A serine on a β-strand sat at the heart of this site, hydrogen-bonded to two loops of the starting nanobody at once. It belonged to the target, a HicA family toxin from a type II toxin-antitoxin system of Planctomycetota. All structures and outcomes here were computed, and none was measured.

Target: MKRLSGKDMCRALERKGWRFARIKSSHHIYISPDGLRSVPVPVHGNKTLPIGTQRVFMRQTGLSTADL

Starting nanobody: QVQLVESGGGLVQAGGSLRLSCAASGRTFSINAYGWFRQAPGKEREFVAAIDLLVDRTYYADSVKGRFTISRDNAKNTVYLQMNSLKPEDTAVYYCAAIRALVVTVPTASKYNYWGQGTQVTVSS

Predicted starting complex, target first:
Amino acid sequence: MKRLSGKDMCRALERKGWRFARIKSSHHIYISPDGLRSVPVPVHGNKTLPIGTQRVFMRQTGLSTADL
Amino acid sequence: QVQLVESGGGLVQAGGSLRLSCAASGRTFSINAYGWFRQAPGKEREFVAAIDLLVDRTYYADSVKGRFTISRDNAKNTVYLQMNSLKPEDTAVYYCAAIRALVVTVPTASKYNYWGQGTQVTVSS
């Protein structure tokens, strides 16, 4: 699986229509296109996300490996 | 590790008001949303209202918009449901619920991690 930083995850979410809402404690909060879901993406420079965290984000936001 | 306790239910005449409280205790720092659901006899549990703490937004089912208001007292770790202009069809057991999951999904009961025991609201005609 391609490993993403928090910044890469934010870009992937944006490509899928998620919108930036705010920053809270080094987390960039995104809201889904229908407005009914939100996700806090940890952003620490270019550091890659732990693989478990990346898998949870993908499962819960609907991102596939093709979207990476 | 999170306990939710509802209170404030009871019997009320149609057109009346009640305020439900949900006291949260335990490891509440990881809670990203609170919601209210209700279940009438013979019906599935339905979404009533929620507050998404990640984006500070409130959400309501169409059947309660304009009559119900969800709010939160952060200092007391308590969530409220103010219910005005009550109707007999609002009769149900009301449940407080909370999301600890990374992604908040507001109206979907299966996405809520913690549930209270419920409080009965009965609206007589």

Numbering runs sequentially along each chain, without an antibody scheme, and residues are the nanobody's unless assigned to the target. CDR2 lay across the strands around that serine, target Ser38, while CDR3 ran alongside it and reached a nearby helix.

## Step 1: Across CDR2

Leucine 53 to glycine, leucine 54 to isoleucine, arginine 57 to asparagine and tyrosine 59 to lysine made predicted binding far weaker. Leu54 had rested against target Ile29, Ser38 and Pro40, and Tyr59 against target Leu36. The variant had no reliable pose, so damage to that packing was only a guess.

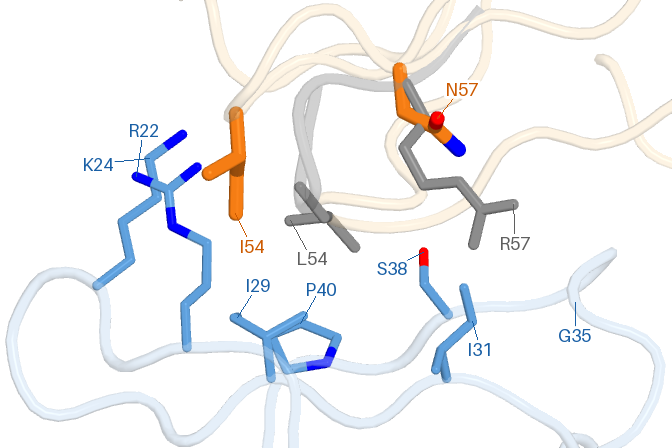
Leucine 54 to isoleucine and arginine 57 to asparagine on the earlier pose near target Ile29 and Ile31, with old side chains gray, new ones orange and target residues blue. The close-ups each come from a single predicted structure, whose polar contacts are dashed; only those that persist from model to model count as bonds in the text.

## Step 2: Two leucines

With leucine 54 to isoleucine and leucine 102 to aspartate, the nanobody was predicted to bind far more weakly. It could not be placed confidently. Leu102 had covered target Val56 and Phe57, an oily surface probably ill suited to a charge.

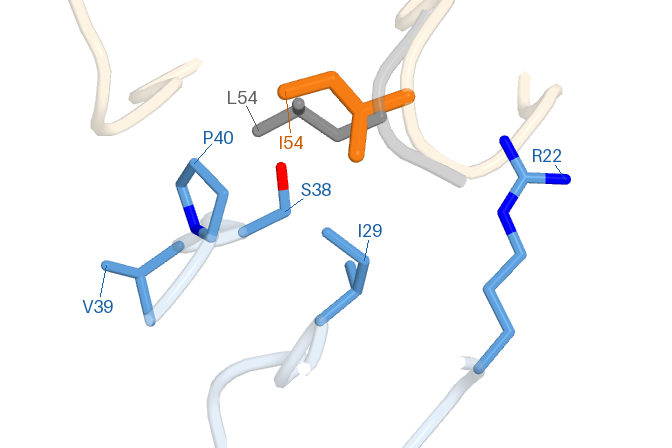
Leucine 54 to isoleucine beside target Ile29 and Pro40.

## Step 3: Around the serine

Predicted binding was far weaker after aspartate 52 to leucine, leucine 54 to phenylalanine and valine 104 to isoleucine. No dependable pose emerged. Asp52 had hydrogen-bonded to target Ser38, which a leucine side chain cannot do, though the added bulk elsewhere may also have mattered.

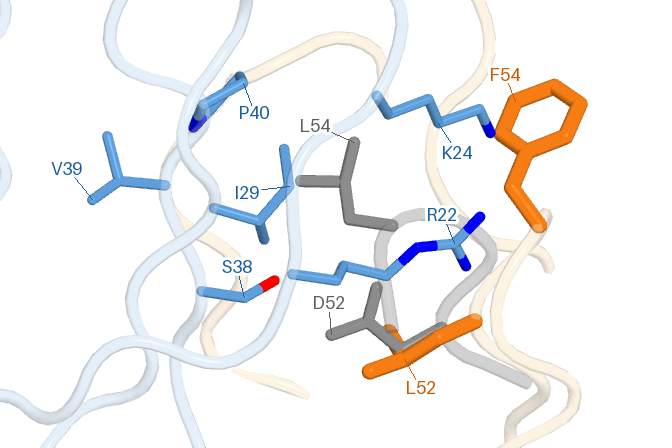
Leucine 54 to phenylalanine and aspartate 52 to leucine on the earlier pose, near target Ile29 and Ser38.

## Step 4: A leucine and two valines

Leucine 54 to methionine, valine 103 to isoleucine and valine 106 to threonine greatly weakened predicted binding, leaving the pose uncertain. Val103 had nestled against target Val39 and Gln60. The cost of such modest substitutions suggested a fit sensitive to shape.

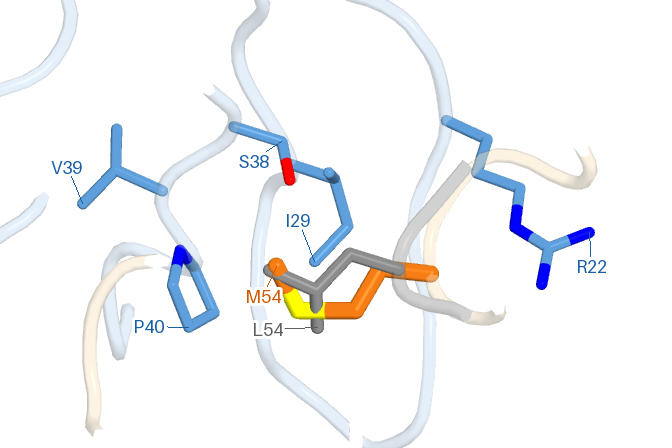
Leucine 54 to methionine beside target Ile29 and Pro40.

## Step 5: Aromatics in CDR2

Combining leucine 54 to phenylalanine, aspartate 56 to tyrosine and valine 104 to isoleucine gave far weaker predicted binding and no trustworthy pose. Tyrosine could not replace the salt bridge from Asp56 to target Arg22, but the other two edits, shared with step 3, were also suspects.

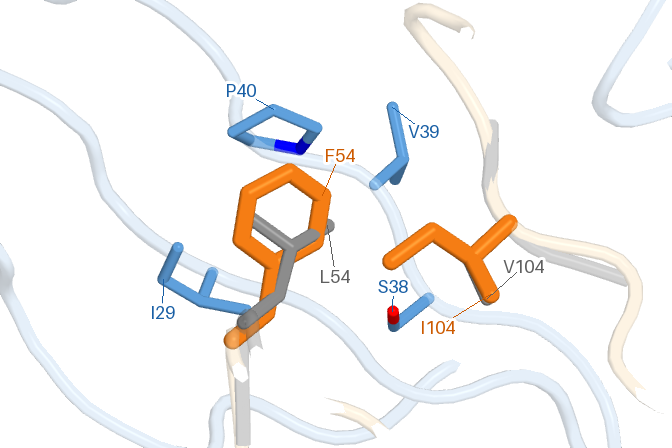
Leucine 54 to phenylalanine and valine 104 to isoleucine around target Ser38 and Pro40.

## Step 6: CDR1 and CDR3

With asparagine 32 to lysine, valine 106 to isoleucine and serine 110 to glutamate, the nanobody was predicted to bind more tightly, and this became the working design. Lys32 grazed target Pro40, whereas asparagine had made no lasting contact. Ile106 kept the backbone hydrogen bond to target Leu36, and position 110 stayed off the interface. These small differences did not clearly explain the gain.

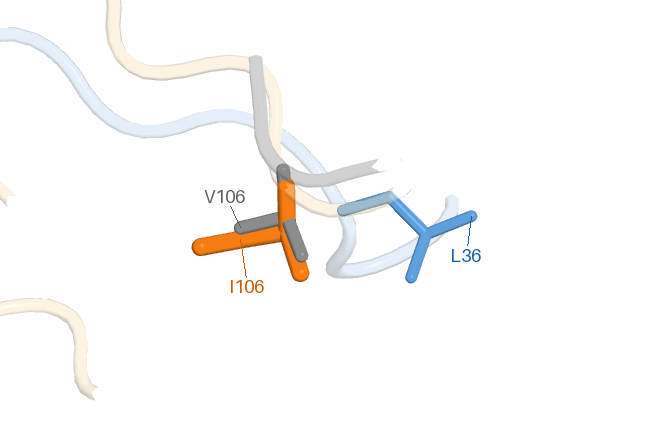
Valine 106 to isoleucine beside target Leu36.

## Step 7: Positions 53, 104 and 107

Leucine 53 to phenylalanine, valine 104 to leucine and proline 107 to threonine left predicted binding far weaker than the working design's. The backbones of Leu53 and Val104 had bonded to target Lys24 and Ser38, respectively. The edits may have disturbed that alignment, but the new pose was too uncertain to tell.

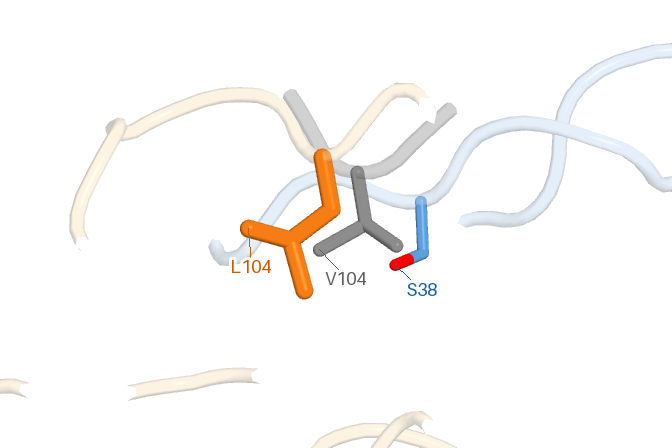
Valine 104 to leucine beside target Ser38.

## Step 8: Shifting charge

Arginine 57 to asparagine with leucine 102 to aspartate weakened predicted binding. Position 57 brushed target Ile31 both before and after. Asp102, however, gave up the packing against target Val56 and Phe57 for glancing contacts nearby, making lost hydrophobic contact the likelier cause.

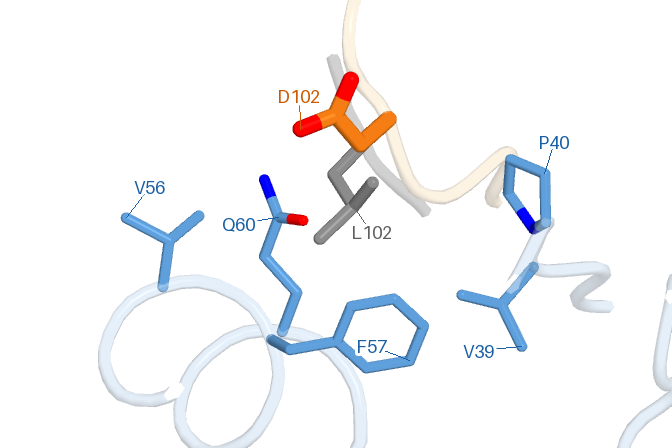
Leucine 102 to aspartate near target Val56, Phe57 and Gln60.

## Step 9: Branching and polarity

After leucine 54 to isoleucine, leucine 102 to threonine and threonine 105 to asparagine, predicted binding was much weaker. Ile54 still met target Ile29 and Pro40 but lost target Ser38, while the shorter Thr102 kept target Phe57 and lost target Val56. Position 105 stayed against target Arg37, so the two leucine replacements looked more responsible.

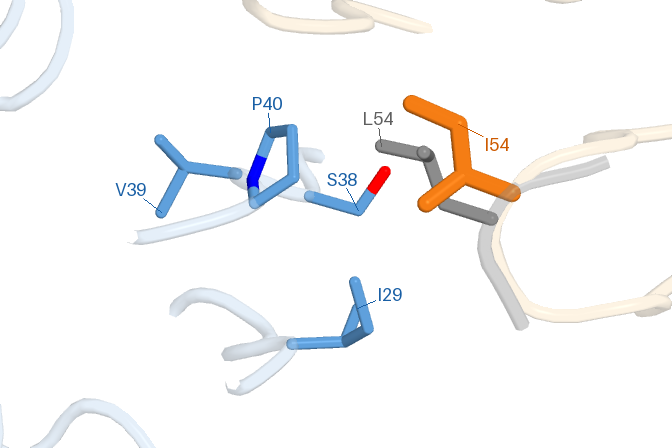
Leucine 54 to isoleucine among target Ile29, Ser38 and Pro40.

## Step 10: Polar replacements

The variant carrying aspartate 52 to asparagine, leucine 102 to histidine and threonine 105 to serine was predicted to bind far more weakly. Its placement was unresolved. Histidine plausibly suited the hydrophobic helix face less well than leucine, and serine offered less surface to target Arg37.

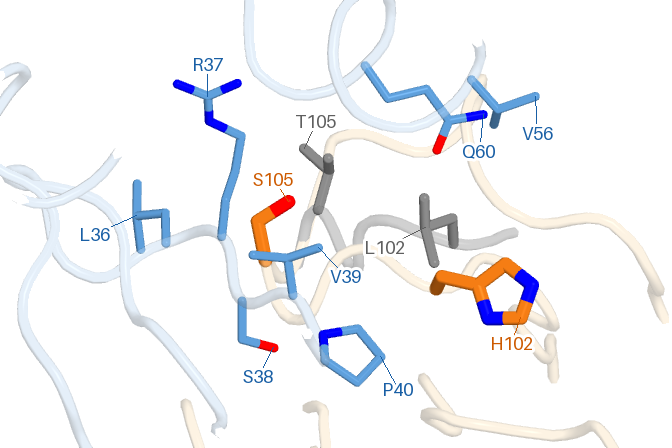
Leucine 102 to histidine and threonine 105 to serine on the earlier pose, near target Arg37 and Val56.

## Step 11: Acidic side chains

Lysine 32 to asparagine, leucine 53 to aspartate, valine 55 to aspartate and valine 103 to glutamate sharply weakened predicted binding. No convincing pose remained. Val55 had leaned on target Ile31 and Val103 on target Val39, where burying acids would probably cost too much hydration.

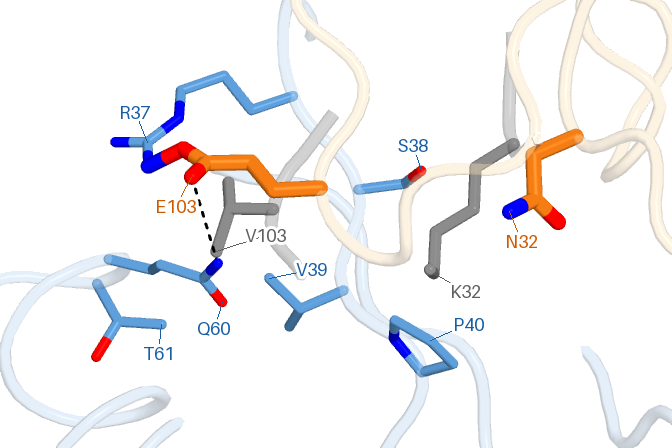
Valine 103 to glutamate and lysine 32 to asparagine near target Val39, Pro40 and Gln60.

## Step 12: CDR2 and CDR3

Predicted binding was stronger with aspartate 52 to asparagine, valine 55 to isoleucine, alanine 101 to glycine and proline 107 to lysine, and all four were carried forward. Asn52 preserved the hydrogen bond to target Ser38, and Lys107 the packing against target Leu36. The larger Ile55 reached target Ile29 as well as Ile31, while Gly101 lost a faint touch on target Gln60.

Elsewhere, Leu102 gained target Thr53 and Val103 gained target Phe57, although Leu54 left target Ser38 and Val103 lost its backbone bond to target Gln60. Broader hydrophobic packing may have helped, but no single edit could be credited.

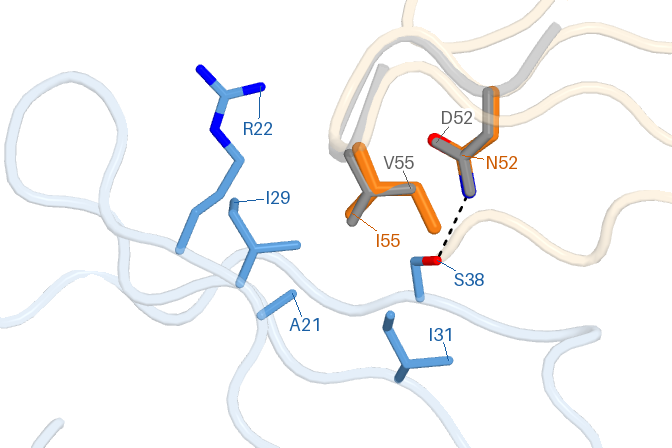
Valine 55 to isoleucine and aspartate 52 to asparagine near target Ile29, Ile31 and Ser38.

## Step 13: Two rings

Arginine 57 to tryptophan and leucine 102 to phenylalanine produced weaker predicted binding. Trp57 removed a positive charge near target Arg19 and settled against target Ile31, which looked favorable. But Phe102 traded target Thr53 for Val39, Lys32 lost target Pro40, and Val103 lost target Phe57. The rings may have displaced their neighbors.

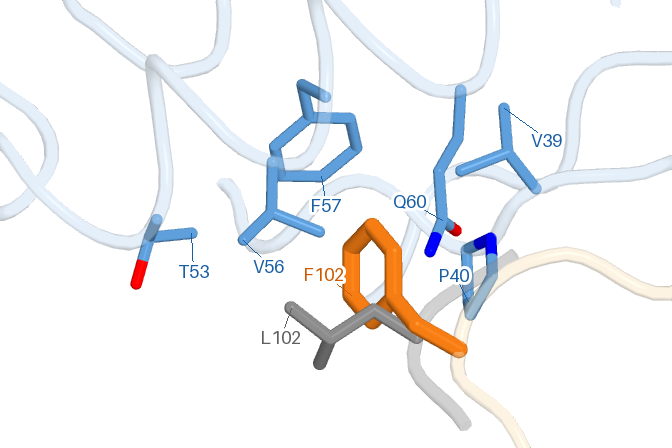
Leucine 102 to phenylalanine among target Val39, Thr53, Val56 and Phe57.

## Step 14: Two threonines

Isoleucine 31 to threonine and arginine 100 to threonine strengthened predicted binding, and both joined the working design. Neither position touched the target consistently before or after, so the contacts offered no explanation.

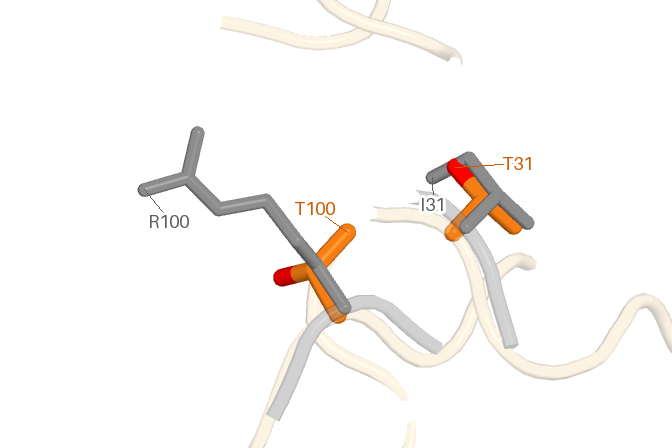
Isoleucine 31 to threonine and arginine 100 to threonine, with no target residue close enough to draw.

## Step 15: Positions 59 and 104

With tyrosine 59 to asparagine and valine 104 to threonine, the design was predicted to bind much more weakly. Tyr59 had hydrogen-bonded to the backbone of target Gly35 and covered target Leu36, whereas Asn59 only skimmed the latter. Thr104 kept its backbone bond to target Ser38, and Val103 regained its bond to target Gln60. Yet Leu102, Val103 and Ile106 each lost some packing, suggesting that hydrogen bonds alone could not sustain the fit.

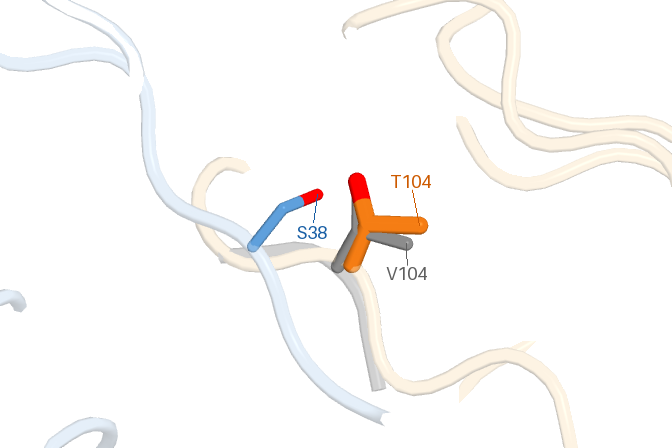
Valine 104 to threonine beside target Ser38.

## Step 16: Leucine isomers and CDR3

Leucine 54 to isoleucine, leucine 102 to isoleucine, isoleucine 106 to threonine and lysine 111 to arginine made predicted binding far weaker, with no credible pose. Isoleucine branches closer to the backbone than leucine and may have fitted poorly, while threonine offered less hydrophobic surface to target Leu36.

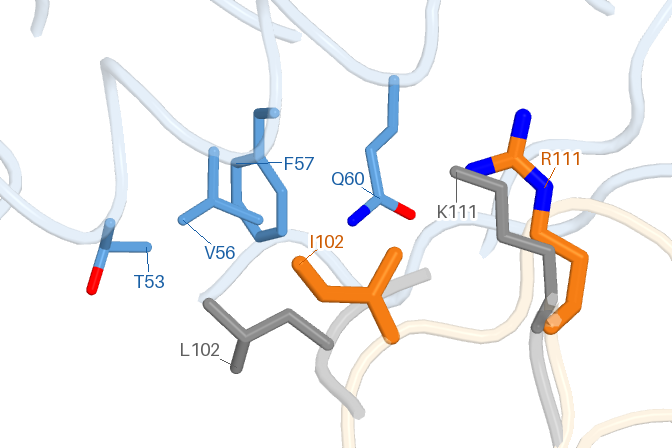
Leucine 102 to isoleucine and lysine 111 to arginine on the earlier pose, near target Thr53, Val56 and Gln60.

## What the predictions favored

The best design combined the edits of steps 6, 12 and 14. It had a confidently modelled interface and was predicted to bind far more tightly than the start.

Final nanobody: QVQLVESGGGLVQAGGSLRLSCAASGRTFSTKAYGWFRQAPGKEREFVAAINLLIDRTYYADSVKGRFTISRDNAKNTVYLQMNSLKPEDTAVYYCAAITGLVVTIKTAEKYNYWGQGTQVTVSS

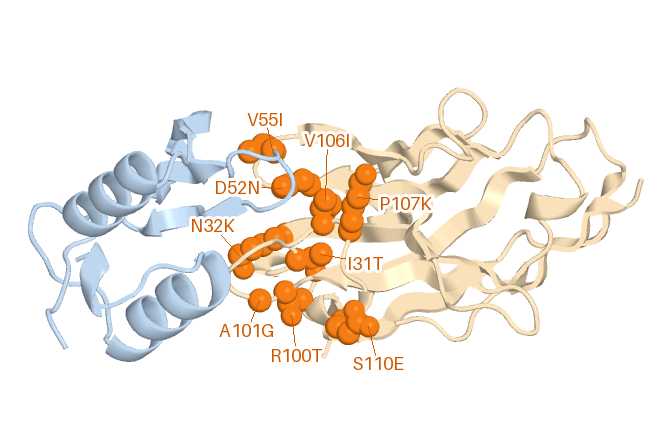
The whole final complex, with the target pale blue, the nanobody pale orange and side chains that differ from the start as orange spheres.

The predictions favored aliphatic side chains on two hydrophobic patches. On the strands, Leu54 covered target Ile29 and Pro40, with Ile55 on target Ile31. At the helix, Leu102 met target Thr53 and Val56, and Val103 met target Val39, Phe57 and Gln60.

Backbone hydrogen bonds tied Val104 to target Ser38 and Ile106 to target Leu36. Around them, the favored design kept a small hydrogen-bonding side chain at 52, an acid at 56 facing target Arg22, and a tyrosine at 59 spanning target Gly35 and Leu36.

The predictions argued against replacing Leu54, Leu102 or Val104, even with close relatives, against shortening Tyr59, and against putting acids or extra rings on the hydrophobic patches. Because every step combined edits, each of these preferences remained an inference.